# Replacements in a minibinder against a bacterial glutamine amidotransferase domain protein

Target, a glutamine amidotransferase type-2 domain-containing protein: MSELLAISSRLPTNVGFSLERLARRGGGEGPLRDGWGVALYQDRDVALLREPRAAAESELVRFIERQTPPSTLVISHIRLATRGAPALHNTQPFIRELGGRVHVFAHNGDMPGIVVGGDVPPGRFLPVGESDSERAFCLLLDQLEAPWRAAEGATPPLAERLGLVAGFAAELRRLGPVNFLYADGETLFAHAHRRRQADGAIRPPGLHVLERRCESEEPALDGAGMTLTGAAQEVCLLASVPLSDAPWQPLDEGEVIAVVQGQTAARHPRV

Starting design, a 70-residue minibinder: KKYTEKLEEGELEGQPILSIEYDDFFFIAYKENGKLKYAYNDDVEDLSKEEIEELIKKAKKKAEEYFKKQ

The binder's four strands and their loops face a largely nonpolar, helical patch of the target that includes Pro112, Ile114, Val116, Leu139 and Leu175. Around it lie the target's Asp110, Glu171, Arg83, Arg174, Arg194 and Arg196. Below, residues numbered up to 70 are the binder's, and higher numbers are the target's.

All structures and outcomes here are computed, not measured, and real binding may differ. Each variant is compared with the template, the best design up to that point.

## Glutamine 15 to methionine, tyrosine 40 to tryptophan

These replacements are predicted to be harmless, with no clear gain. In strand 2, Met15 rests against the target's Val116 as glutamine does. In strand 4, either ring at position 40 only grazes Pro112. The added nonpolar surface finds no new partner, and the starting design remains the template.

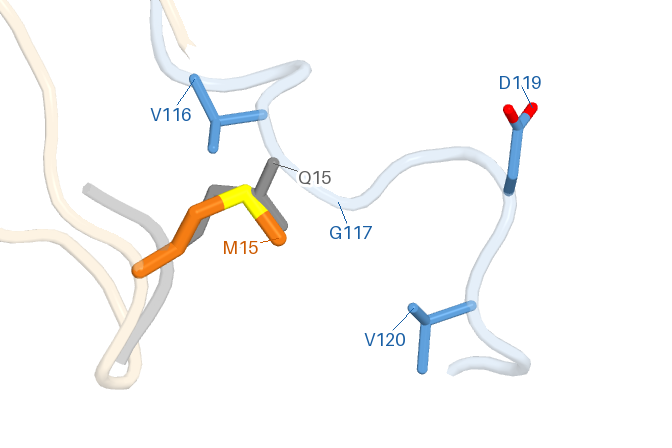
Glutamine 15 to methionine beside Val116, Gly117, Asp119 and Val120, with the old side chain gray, the new one orange and target residues blue. These views use one predicted model apiece and draw its polar contacts as dashes; the discussion ignores those that don't recur across predictions.

## Phenylalanine 26 to isoleucine, asparagine 41 to aspartate

This pair is predicted to weaken binding severely, and the binder can no longer be placed reliably. In the template, Phe26 of strand 3 covers the target's Asp110, Pro112, Gly176 and Pro177, while Asn41 of strand 4 hydrogen-bonds to Asp110. Isoleucine lacks the broad ring, and aspartate would set one negative charge against another. Either could explain the loss, and neither is kept.

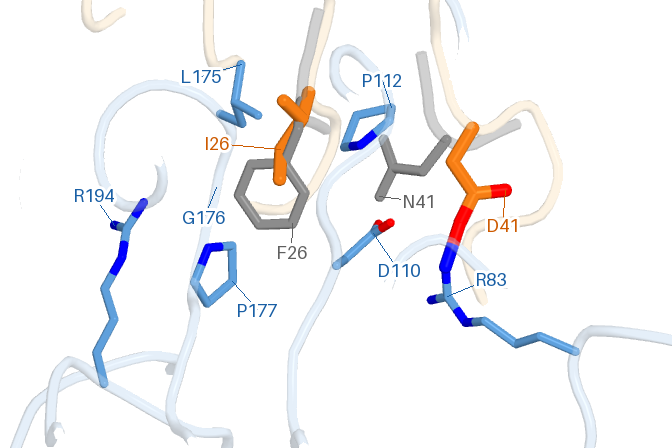
Phenylalanine 26 to isoleucine and asparagine 41 to aspartate near the target's Asp110, Pro112, Gly176 and Pro177.

## Glutamate 8 to aspartate, glutamate 13 to glutamine

The variant is predicted to strengthen binding. Glu8 in strand 1 hardly reaches the target's Arg174, whereas the shorter Asp8 forms a salt bridge with it. In the following loop, Glu13 sits near the like-charged Glu171. Neutral Gln13 keeps the backbone hydrogen bond to that residue and adds another, though it gives up contacts with Leu139 and Gln143. Better charge matching plausibly helps at both positions, and both replacements enter the template.

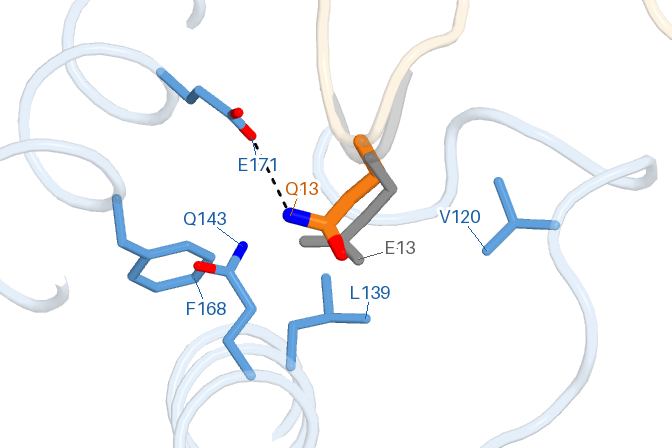
Glutamate 13 to glutamine among the target's Leu139, Gln143, Phe168 and Glu171.

## Glutamine 15 to lysine, isoleucine 28 to valine

Together these are predicted to be helpful. Gln15, which in this template lies against the target's Val120, gives way to a lysine that touches Val116 and hydrogen-bonds to its backbone. In strand 3, the smaller Val28 preserves isoleucine's contacts with Gly113 and Leu175. The gain could come from the new bond or from an easier fit, and both replacements are carried forward.

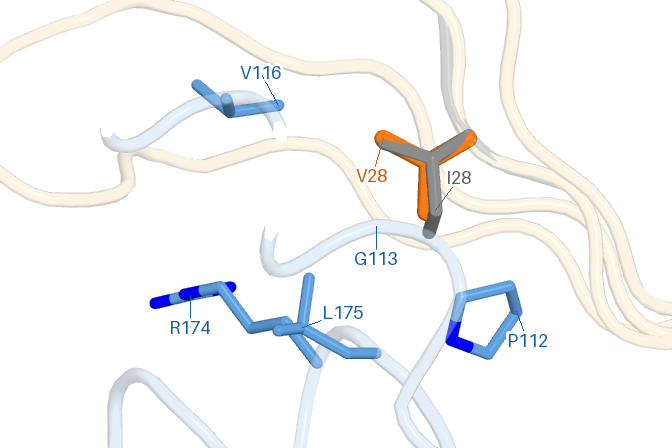
Isoleucine 28 to valine near the target's Gly113, Val116 and Leu175.

## Glutamate 11 to leucine, leucine 12 to aspartate

These strand 1 replacements are predicted to be very harmful, leaving the binder's position uncertain. Glu11 is peripheral, but Leu12 nestles among the target's Ile114, Val116, Glu171 and Leu175. Burying a carboxylate among nonpolar groups and beside another acid is probably costly, although a contribution from Leu11 cannot be excluded. The template stands.

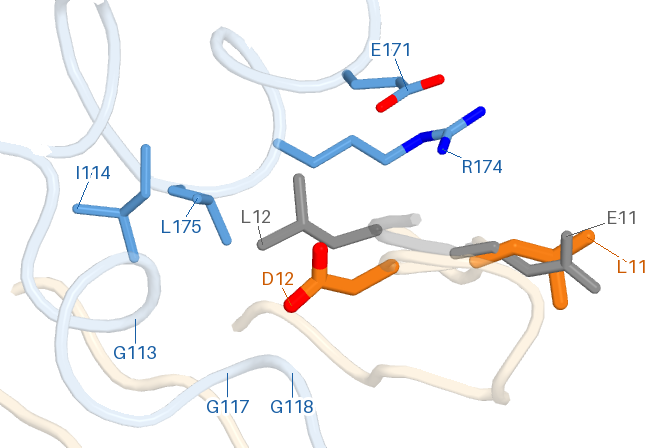
Leucine 12 to aspartate and glutamate 11 to leucine near the target's Ile114, Glu171, Arg174 and Leu175.

## Isoleucine 17 to leucine

Predicted binding is essentially unchanged. In strand 2, Ile17 touches the target's Val116 and Arg174, while leucine keeps only Val116. Hydrogen bonds from Gln13 and Lys15 also drop out, so the contacts do not explain the tie. Isoleucine stays.

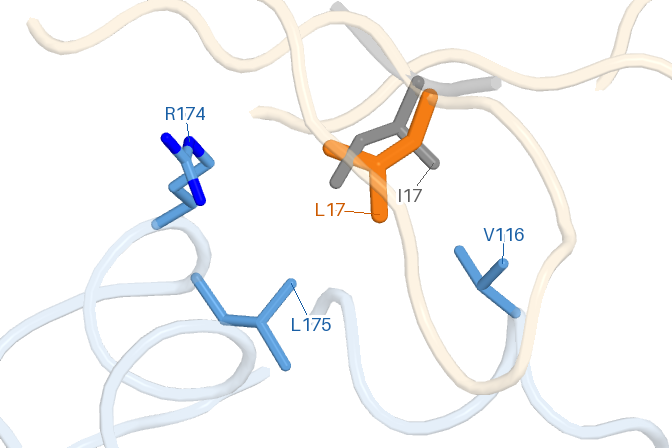
Isoleucine 17 to leucine beside the target's Val116, Arg174 and Leu175.

## Aspartate 43 to glutamate

Lengthening this loop residue is predicted to be harmless. Asp43 leans against the target's Arg83, while glutamate finds no lasting partner, suggesting that this contact contributes little. The template keeps aspartate.

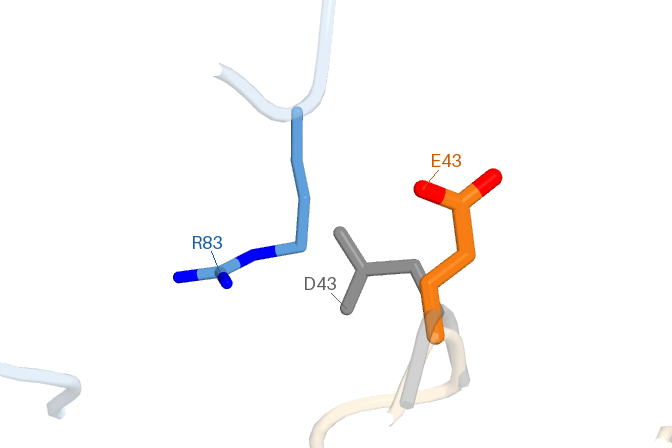
Aspartate 43 to glutamate beside the target's Arg83.

## Tyrosine 30 to phenylalanine

The predicted effect is neutral. The strand 3 ring still meets the target's Val116 and now also Val115, so the hydroxyl appears dispensable. With no clear advantage, the replacement is not adopted.

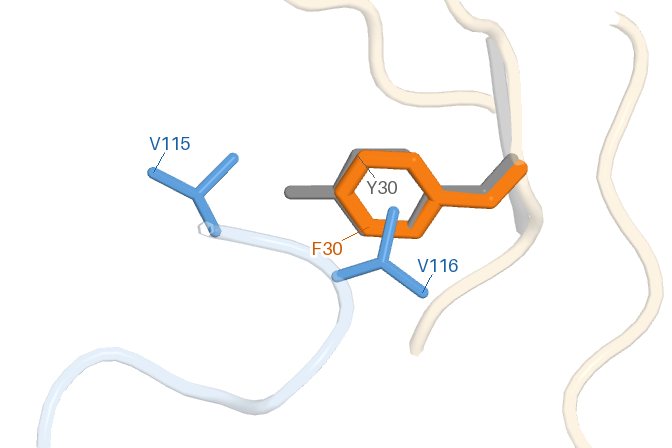
Tyrosine 30 to phenylalanine next to the target's Val115 and Val116.

## Glutamate 11 to aspartate, tyrosine 30 to valine

This variant is predicted to weaken binding sharply and is dropped. Either acid at position 11 merely brushes the target's Glu171 and Arg174, and Val30 still reaches Val116. Elsewhere, Leu12 loses Val116, and Gln13 and Lys15 each lose a hydrogen bond. Removing the ring may loosen the packing around Val116, but the two replacements are not tested separately.

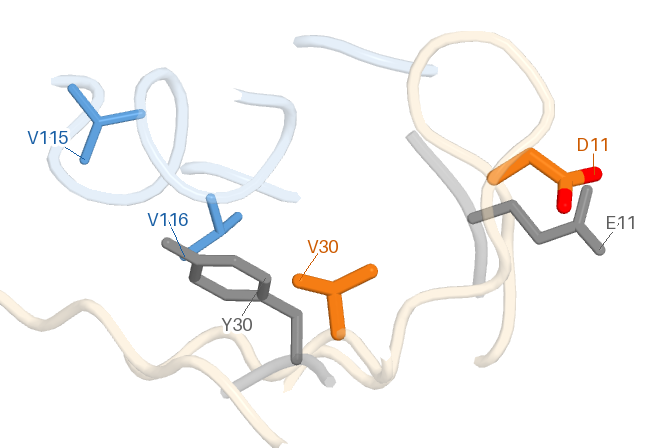
Tyrosine 30 to valine and glutamate 11 to aspartate, with the target's Val115 and Val116.

## Glutamate 21 to lysine, aspartate 43 to glutamate

The combination is predicted to be strongly harmful. Glu21 in strand 2 loses its salt bridge with the target's Arg194, and lysine instead hydrogen-bonds to the backbone of Arg173. A new salt bridge between Glu43 and Arg83 does not compensate. Since Glu43 alone is neutral, the likely cause is the charge reversal in this arginine-rich region. Neither is retained.

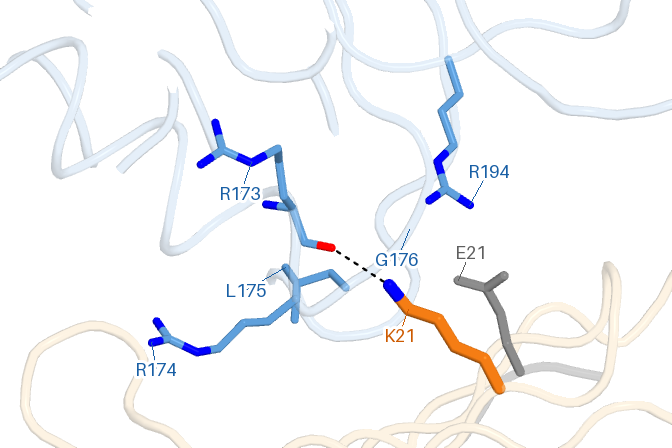
Glutamate 21 to lysine near the target's Arg173, Arg174 and Arg194.

## Aspartate 8 to threonine, alanine 39 to threonine

Binding is predicted to weaken greatly. Uncharged Thr8 forfeits the salt bridge with the target's Arg174. In strand 4, Ala39 makes only slight contact, whereas threonine presses against Pro112 and Val115 and hydrogen-bonds to the Pro112 backbone. The lost charge, crowding by the branched side chain, or both may be responsible. The template is unchanged.

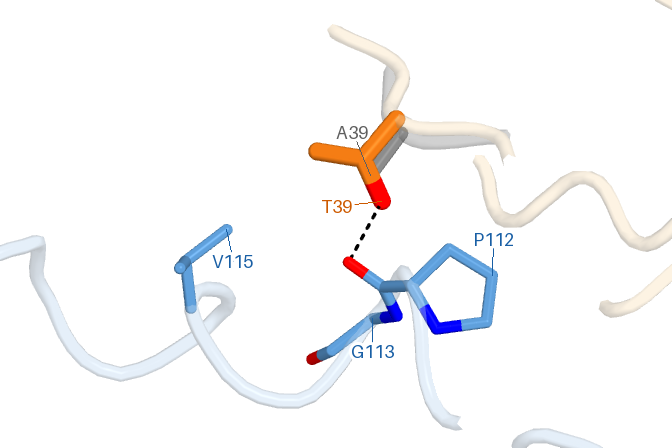
Alanine 39 to threonine near the target's Pro112, Gly113 and Val115.

## Tyrosine 40 to phenylalanine

This replacement is predicted to make little difference. Like tyrosine and tryptophan, phenylalanine only skims the target's Pro112, so this position seems marginal to the interface. Tyrosine stays.

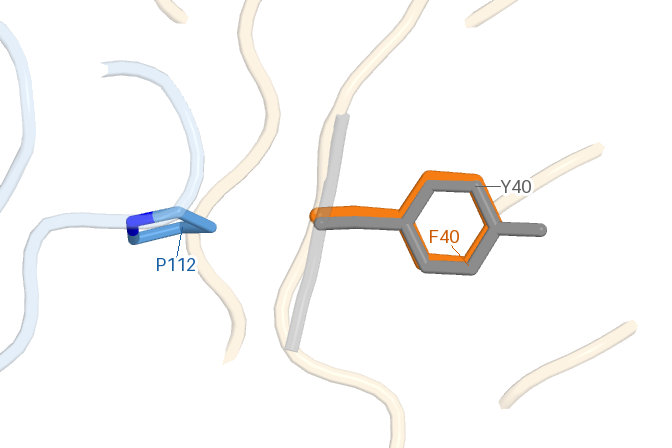
Tyrosine 40 to phenylalanine beside the target's Pro112.

## Leucine 12 to phenylalanine

The larger side chain is predicted to strengthen binding. Phe12 keeps leucine's contacts with the target's Ile114, Val116, Glu171 and Leu175, and extends to Gly117, Leu139 and Leu172. The ring apparently fills a hydrophobic pocket that leucine only partly occupies. This variant becomes the template.

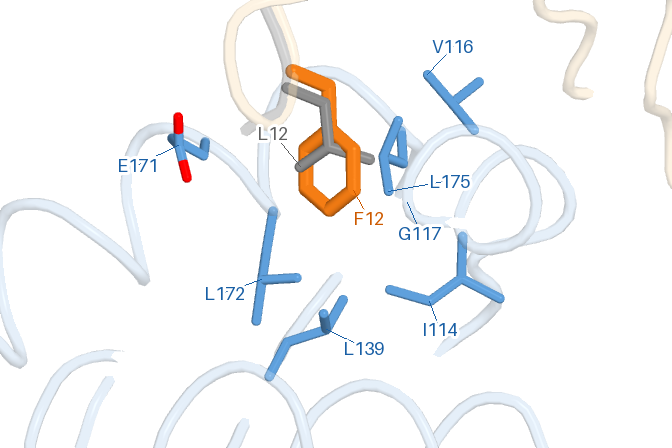
Leucine 12 to phenylalanine among the target's Ile114, Val116, Leu139, Leu172 and Leu175.

## Glutamine 13 to alanine, valine 28 to asparagine

The pair is predicted to do substantial harm and is not kept. Alanine loses Gln13's hydrogen bonds to the target's Glu171 and its contact with Leu139, regained in this template. Asn28 hydrogen-bonds to the backbones of Pro112 and Leu175, but puts a polar amide where valine sits against Gly113 and Leu175. Phe12 also slips from Gly117 and Leu139. The new bonds probably cannot repay these losses, though each replacement's share is unknown.

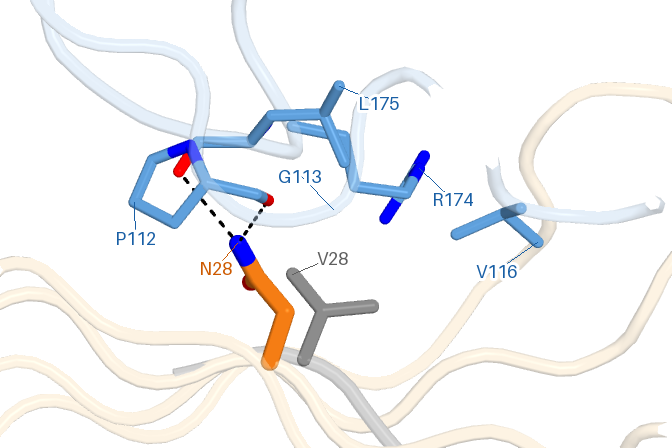
Valine 28 to asparagine near the target's Pro112, Gly113 and Leu175.

## Glutamate 21 to tyrosine, tyrosine 30 to tryptophan

These replacements are predicted to weaken binding. Tyr21 trades the salt bridge with the target's Arg194 for hydrogen bonds to the backbones of Arg173 and Gly176. Trp30 touches Val115 as well as Val116, while Lys15 loses its bond to Val116. As with Lys21, the missing salt bridge is a plausible cause, but tryptophan's bulk may contribute. Both are discarded.

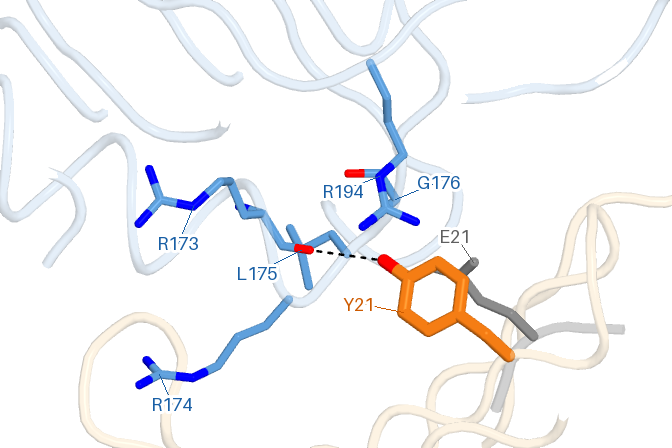
Glutamate 21 to tyrosine near the target's Arg173, Gly176 and Arg194.

## The final design

The best design carries Asp8, Phe12, Gln13, Lys15 and Val28. It is predicted to bind far better than the starting design, with a confidently modelled interface.

Final sequence: KKYTEKLDEGEFQGKPILSIEYDDFFFVAYKENGKLKYAYNDDVEDLSKEEIEELIKKAKKKAEEYFKKQ

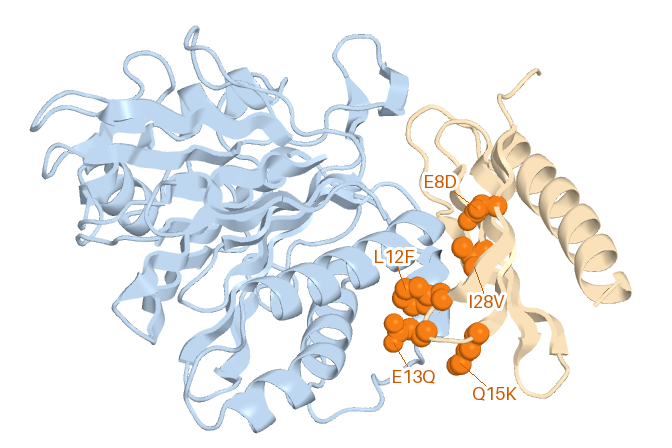
The final complex, with the target pale blue, the binder pale orange and side chains that differ from the start as orange spheres.

## What this target wants from a binder

The predictions favor a nonpolar center, most clearly phenylalanine at binder position 12 in the pocket lined by the target's Ile114, Leu139, Leu172 and Leu175. Around it, they support aliphatic side chains at 17 and 28, tyrosine or phenylalanine at 30 against Val116, and Phe26 over Pro112 and Pro177.

At the rim, they favor acids facing arginines (Asp8 with Arg174, Glu21 with Arg194), neutral amides facing acids (Gln13 with Glu171, Asn41 with Asp110), and Lys15 reaching the Val116 backbone. Positions 40 and 43 tolerate conservative replacements.

The likely things to avoid, inferred from paired replacements, are polar or charged side chains in the center, acids beside Asp110 or Glu171, loss of the acids at 8 and 21, loss of the rings at 26 and 30, and added bulk at 39.